# Nanobody substitutions against a RelE/ParE family toxin

The target is a type II toxin-antitoxin system RelE/ParE family toxin from Sphingobacteriaceae.

Target sequence: MAQRLIISSAAFDDFDRIIAFNNNRNHSEIYSKKIIKGLFDRFKKLAQNPRLGLRTSQANIYLLIWTDFYIYYKYTDQHSDIIIINVFHQKENI

Starting nanobody, numbered sequentially along the chain: DVQLQESGGGLVQAGGSLRLSCAASGSILSINGIGWWRQAPGKEREFVARIDSDGSTKLADSVKGRFTISIDSAENTLALQMNRLKPEDTAVYYCFAIYEGAYWGQGTQVTVSS

Backbone model:
Amino acid sequence: MAQRLIISSAAFDDFDRIIAFNNNRNHSEIYSKKIIKGLFDRFKKLAQNPRLGLRTSQANIYLLIWTDFYIYYKYTDQHSDIIIINVFHQKENI
Amino acid sequence: DVQLQESGGGLVQAGGSLRLSCAASGSILSINGIGWWRQAPGKEREFVARIDSDGSTKLADSVKGRFTISIDSAENTLALQMNRLKPEDTAVYYCFAIYEGAYWGQGTQVTVSS
């Protein structure tokens, strides 16, 4: 189990973008609130099982896919923290 | 859940200053990120400022050098100090928190007159 969940500044920037995009498109905060809640439910799963994600080409960086979202996170055995690095929507990577 | 309540809005002349406060339920230091967004009439809600969980701050380019964001942990409040206000800063300002989800306050009106 991870000791802490840490949200990086880059991940907060991703949250801001996701919130702004969905609020503007939907003229409502309802959907962006669901997205952020769902992401945090996934982050709790990562805290329980830090090796749940797929390995990437970068050392200690993992990818968890949830619905259309790609969650990049860092985890090492020496530092048992989960660090959320970035969150992208699948269409952002097209 | 996090409950957020803004205060400190009002009418101010251009060039003036105003200080907004946001009271949070529970400990503000346990929130992953807390900040401010604003929405002018007929415009989309836009990011203003945030304090991250590591204490670092981020400000929108349009307010850098004029606005300062801070936490008063003794009072359990978030503050936004707004200096050299412009008519373009007229908006409803929302306190916003990330804590296992996203939470918004009710908003406080800031009106900057010429």
């Amino acid at each position: 189990m991870a000791q802490r969940l840490i949200i990086s500044s880059a991940a907060f920037d991703d949250f801001d973008r996701i919130i702004a995009f969905n609020n503007n498109r939907n003229h409502s905060e309802i959907y962006s609130k669901k997205i952020i809640k769902g992401l945090f439910d996934r982050f709790k799963k990562l805290a329980q099982n830090p090796r749940l994600g797929l390995r990437t080409s970068q050392a200690n960086i993992y990818l968890l896919i949830w619905t259309d979202f790609y969650i990049y996170y860092k985890y090492t055995d020496q530092h048992s923290d989960i660090i959320i690095i970035n969150v992208f929507h699948q269409k952002e990577n097209i | 859940d996090v409950q957020l309540q803004e205060s400190g809005g009002g009418l101010v002349q251009a060039g003036g200053s105003l200080r907004l406060s946001c009271a949070a339920s529970g400990s503000i230091l346990s929130i992953n990120g807390i900040g401010w967004w604003r929405q002018a009439p007929g415009k989309e809600r836009e990011f203003v400022a945030r304090i991250d969980s590591d204490g670092s701050t981020k400000l929108a380019d349009s307010v850098k050098g004029r606005f300062t964001i801070s936490i008063d942990s003794a009072e359990n409040t978030l503050a936004l100090q707004m200096n050299r206000l412009k008519p373009e800063d007229t908006a409803v300002y929302y306190c916003f928190a990330i804590y296992e989800g996203a939470y918004w306050g009710q908003g406080t009106q800031v009106t900057v007159s010429s």

All structures and binding outcomes here are computed predictions, not measurements.

1. What does G33A/A102L, in CDR1 and CDR3, do to the starting nanobody? The candidate comes out ahead in the prediction and becomes the parent sequence. Ala33 rests against target Phe12, which glycine only grazed. Leu102 keeps alanine's contacts with target Lys33 and Ile36 and also reaches Ile19 and Ser32, although binder Phe96 loses Ile19. Fuller nonpolar packing probably helps, but neither substitution can be credited alone.

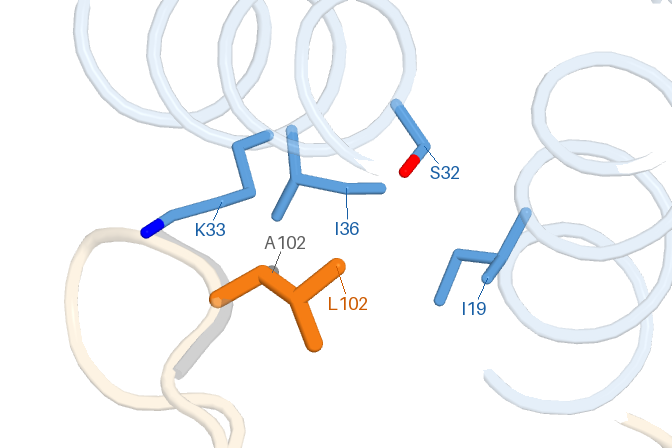
A102L beside target Ile19, Ser32, Lys33 and Ile36, with the old side chain gray, the new one orange and target residues blue. These views use one predicted model apiece and draw its polar contacts as dashes; the text follows the consensus of the predictions, so the two can differ.

2. How does D54N in CDR2 fare? The calculation favors it, and it joins the parent sequence. Asp54 hardly met target Ser9, whereas Asn54 hydrogen-bonds to that residue and the Ile7 backbone. Binder Ser56 also gains a bond to Ser9. A neutral amide, able to donate as well as accept hydrogen bonds, may suit this spot better than a carboxylate.

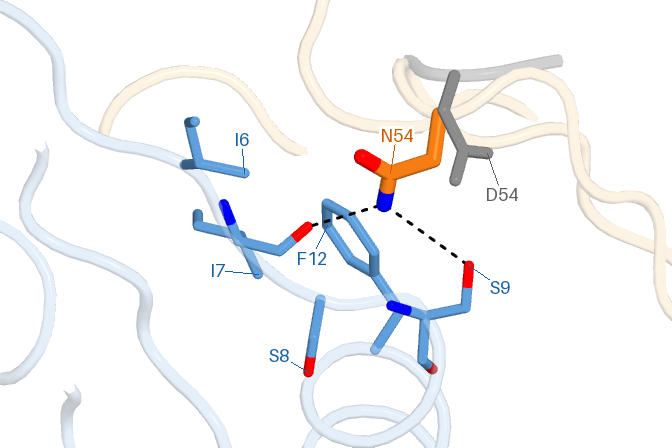
D54N near target Ile7, Ser8 and Ser9.

3. What follows from S56N/E100N, in CDR2 and CDR3? The prediction is about level, so the parent sequence stays. Asn56 bonds to target Ser9 as serine did. Asn100 gives up glutamate's salt bridge to target Lys44 and only brushes Phe40. That bridge appears dispensable, unless the other substitution compensates.

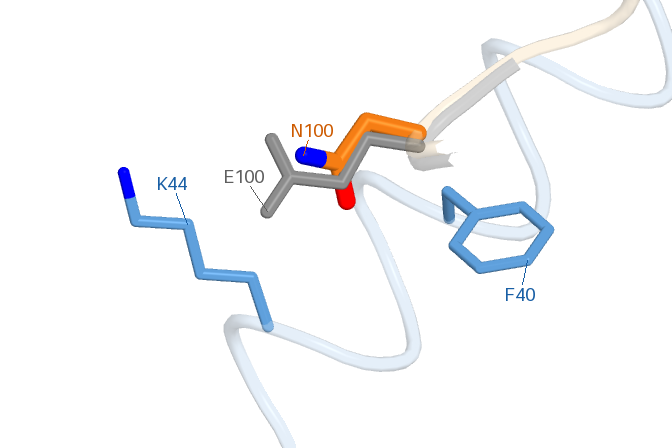
E100N near target Phe40 and Lys44.

4. Does D52E/S56T in CDR2 change the prediction? Not appreciably, and neither substitution is kept. Glu52 preserves aspartate's contacts with target Ser9 and Phe12 and lies more fully against Ser9. Thr56 loses serine's bond to Ser9, and binder Asn54 loses both its hydrogen bonds, so this polar network seems able to rearrange at little cost.

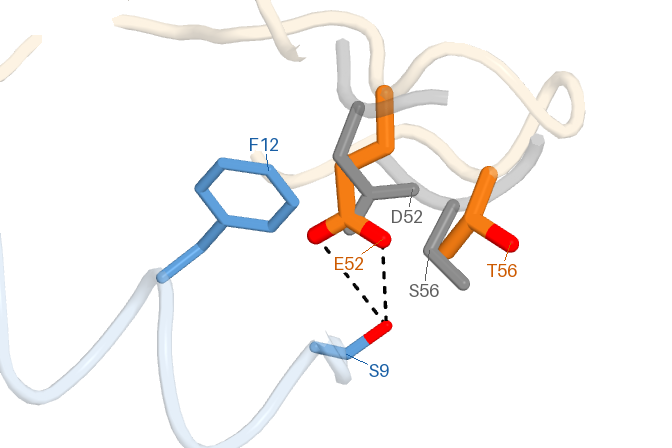
D52E/S56T beside target Ser9 and Phe12.

5. What is the effect of L102D in CDR3? It is predicted to destabilize the complex and is dropped. Asp102 adds hydrogen bonds to target Ser32 and the Lys33 backbone but loses leucine's contact with Ile36. The new bonds probably cannot repay that loss and the cost of placing a charge against target Ile19.

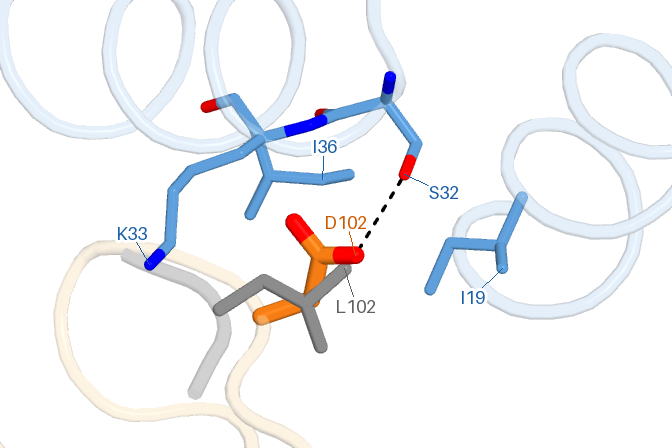
L102D among target Ile19, Ser32, Lys33 and Ile36.

6. Where does A33R in CDR1 land? It scores far below the parent sequence, which stands. Arg33 touches target Phe12 as alanine did, bonds to its backbone and forms salt bridges with Asp13 and Asp16. However, binder Arg50 loses Phe12 and its own bridge to Asp16. The newcomer seems to crowd out an arginine already serving this patch.

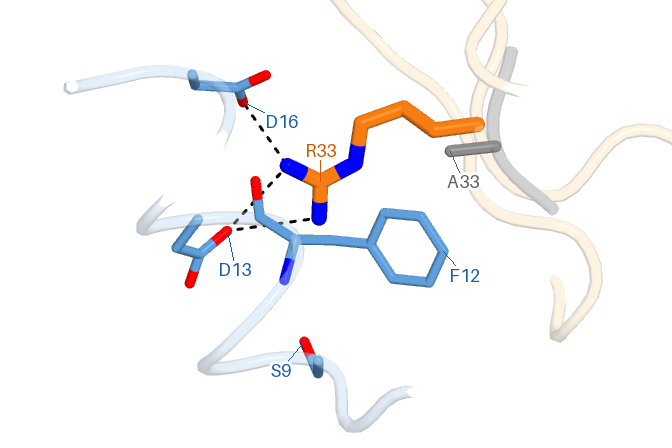
A33R near target Phe12, Asp13 and Asp16.

7. How does G101I/L102I in CDR3 compare? The model finds it less likely to bind, and it is set aside. Ile101 gains firmer contact with target Lys37, but Ile102 loses Ser32, and binder Ile98 loses Phe12 and Phe15. Two β-branched residues may distort the loop, though their separate effects are unknown.

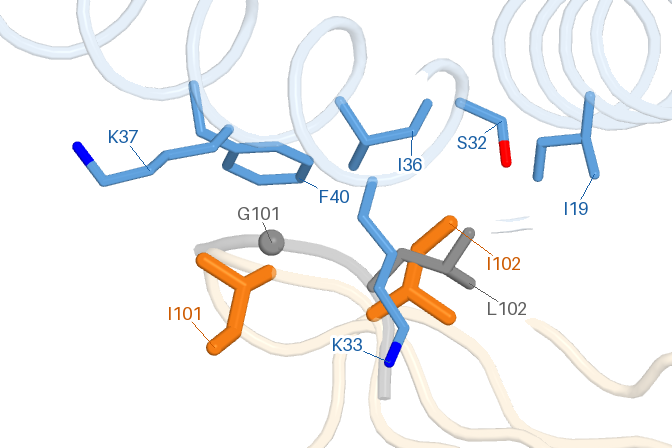
G101I/L102I beside target Ile19, Ser32, Lys33, Ile36, Lys37 and Phe40.

8. What about A33V/E100M, in CDR1 and CDR3? This candidate comes out behind in the prediction and is not retained. Val33 still meets target Phe12, but binder Ile98 no longer does. Met100 loses the Lys44 salt bridge and most contact with Phe40. Since candidate 3 tolerated similar losses at position 100, valine's bulk is the likelier cause, although it is not isolated.

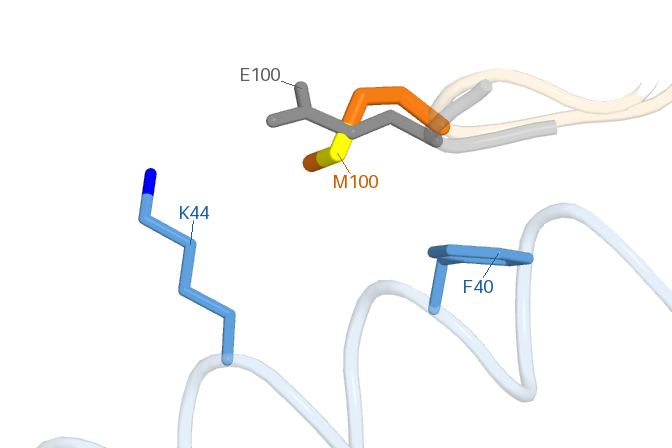
E100M near target Phe40 and Lys44.

9. How does the model treat A33M in CDR1? It strongly disfavors the substitution, so Ala33 remains. Methionine adds nothing to alanine's contact with target Phe12, while binder Arg50 loses Phe12 and binder Trp37 loses Asp16. With a neutral side chain faring as poorly as arginine, limited room is the simplest explanation.

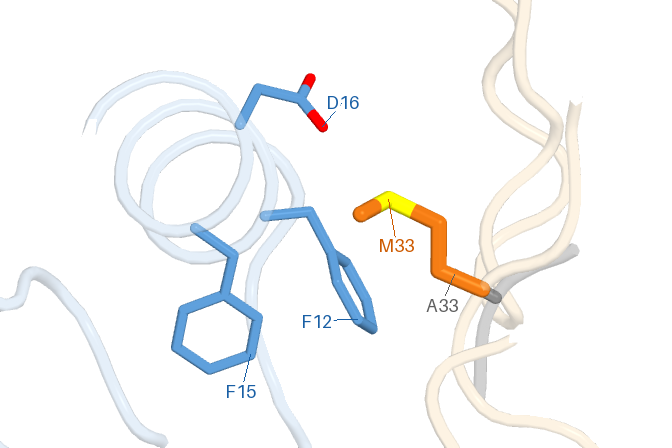
A33M near target Phe12, Phe15 and Asp16.

10. What happens with R50L in CDR2? The candidate is far less likely to bind, by the model, and is discarded. Arg50 lies against target Phe12 and forms salt bridges with Asp13 and Asp16. The leucine variant cannot be placed reliably, so its contacts are unknown, but it presumably leaves those acids without a key positive partner.

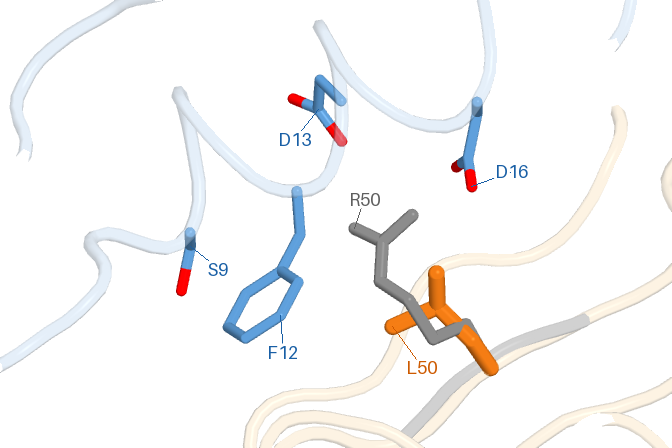
R50L, laid onto the parent sequence's pose, near target Phe12, Asp13 and Asp16.

11. Does N32I in CDR1 make a difference? Yes, it scores below the parent sequence and is left out. Isoleucine touches target Phe12 and Phe40 just as asparagine does, so the local contacts do not explain the result. Binder Asn54 and Ser56 lose their bonds to target Ser9, but candidate 4 tolerated that.

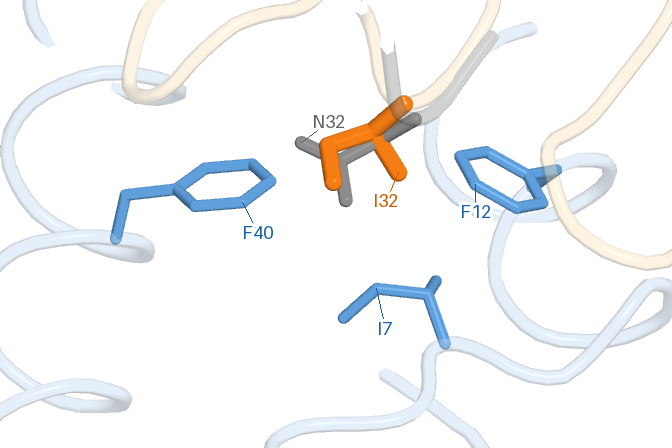
N32I beside target Ile7, Phe12 and Phe40.

12. How does N32D compare at the same position? The calculation rates it about even, and Asn32 stays. Aspartate, close to asparagine in shape, keeps contact with target Phe12 and Phe40, although binder Glu100 loses Phe40. Tolerance of a charge suggests that this position is partly exposed to water.

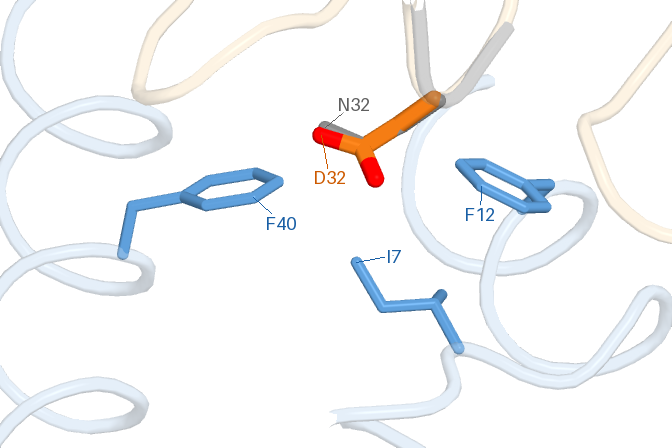
N32D beside target Ile7, Phe12 and Phe40.

13. What does R50K do in CDR2? Predicted binding is essentially unchanged, and the parent sequence keeps arginine. Lysine preserves the contact with target Phe12 and the salt bridges to Asp13 and Asp16. Set beside R50L, this suggests that a long, positive side chain matters more than arginine itself.

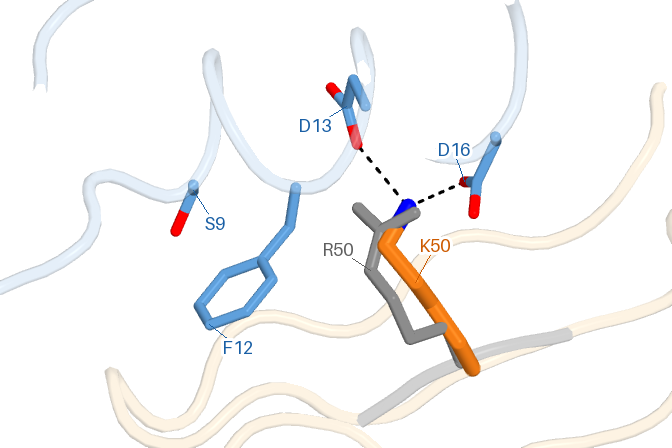
R50K near target Phe12, Asp13 and Asp16.

14. How does D52H/L102W, in CDR2 and CDR3, perform? It falls far behind in the prediction and is not adopted. His52 loses aspartate's hydrogen bond to target Ser9. Trp102 reaches target Glu29 and bonds to Ser32 and Lys33, but binder Trp37 loses Ile19 and binder Arg45 loses its close fit against Glu29. The indole may displace its neighbors, though either substitution could be responsible.

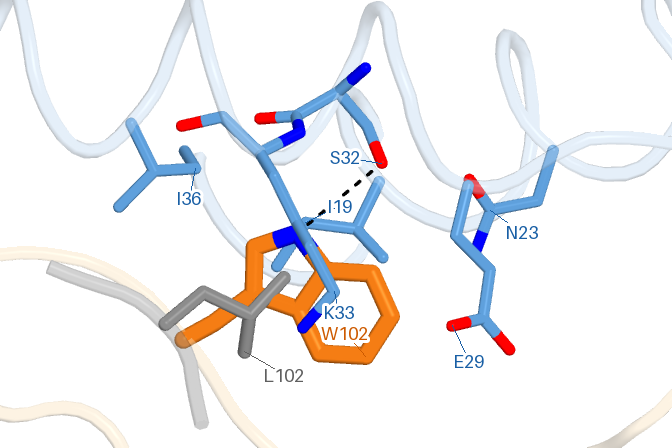
L102W among target Ile19, Glu29, Ser32, Lys33 and Ile36.

15. What comes of N32Y in CDR1? It scores about the same as the parent sequence and is not carried forward. Tyrosine retains target Phe12 and Phe40 and extends to Ile7, while binder Asn54 loses its Ser9 bond and binder Glu100 loses Phe40. The ring evidently finds room but brings no net predicted benefit.

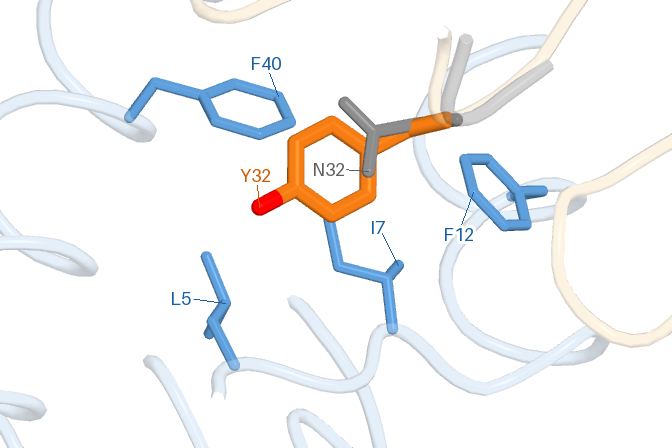
N32Y beside target Ile7, Phe12 and Phe40.

16. What is predicted for R50N/N54D in CDR2? The calculation heavily disfavors the pair, and the parent sequence stands. No trustworthy binding geometry emerges. Asn50 lacks the charge that paired arginine with target Asp13 and Asp16, and Asp54 reverses the substitution that brought bonds to target Ile7 and Ser9. R50L suggests that the lost positive charge dominates, but both may contribute.

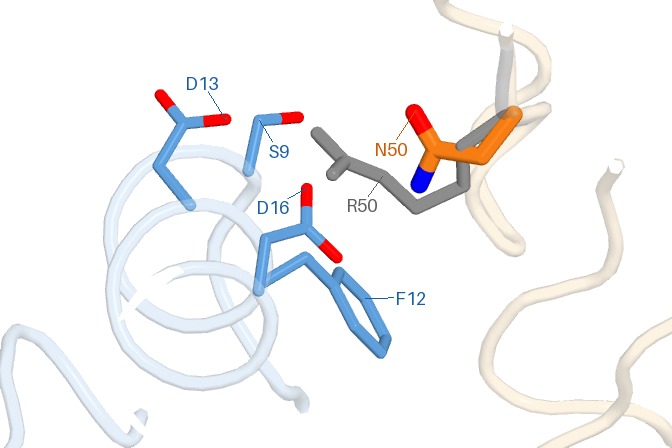
R50N, laid onto the parent sequence's pose, near target Phe12, Asp13 and Asp16.

17. What does D52E in CDR2 do alone? It leaves the prediction roughly where it was and is not kept. Glu52 maintains aspartate's bond to target Ser9 and contact with Phe12. Binder Arg50 gains a bond to the Ser9 backbone while binder Asn54 loses both of its bonds, a trade that appears to balance.

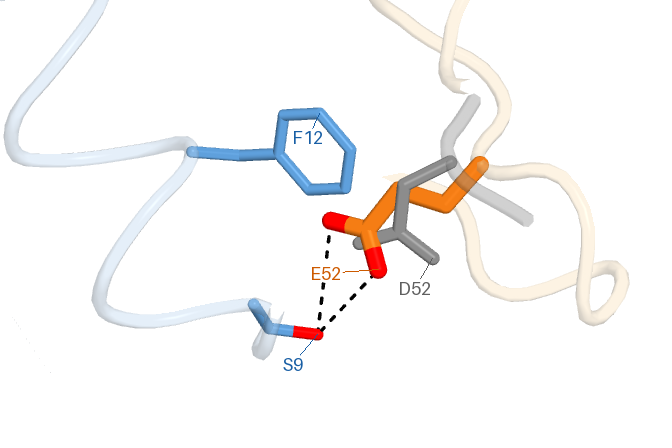
D52E beside target Ser9 and Phe12.

The best design overall is candidate 2, carrying G33A/D54N/A102L. It scores far above the starting nanobody, and its interface is predicted with confidence.

Final sequence: DVQLQESGGGLVQAGGSLRLSCAASGSILSINAIGWWRQAPGKEREFVARIDSNGSTKLADSVKGRFTISIDSAENTLALQMNRLKPEDTAVYYCFAIYEGLYWGQGTQVTVSS

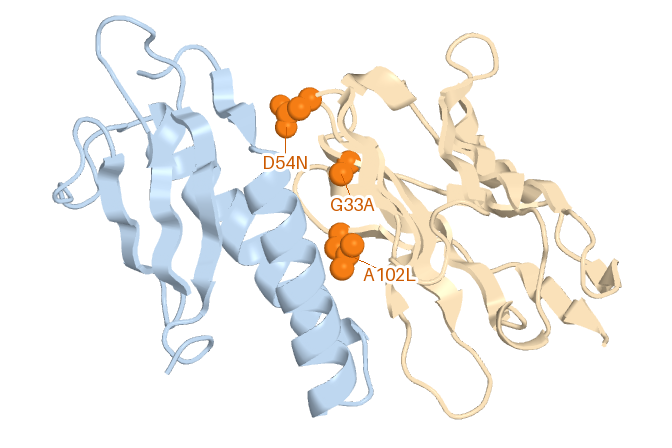
The final complex, with the target pale blue, the binder pale orange and side chains that differ from the start shown as orange spheres.

Against this target, the predictions favor a long, positive side chain, arginine or lysine, at binder position 50, facing target Asp13 and Asp16. They also favor well-fitted nonpolar residues: a small alanine at 33 against target Phe12, and leucine at 102 against target Ile19 and Ile36. Binder Ile98, covering target Phe12, Phe15 and Phe40, and framework Trp37, covering target Asp16, Ile19 and Ala20, complete the modelled core, though neither is varied.

Around target Ser9, asparagine is favored over aspartate at binder position 54, and either acidic residue serves at 52. Binder position 32 accepts asparagine, aspartate or tyrosine, and the salt bridge from binder Glu100 to target Lys44 appears optional.

The predictions argue against removing the positive charge at 50, enlarging 33 beyond alanine, or placing isoleucine at 32 or aspartate at 102. Tryptophan at 102 and isoleucines at 101 and 102 are also suspect, though tested only in combinations. Extra hydrogen bonds or salt bridges bring no predicted gain when they come at the expense of the core packing.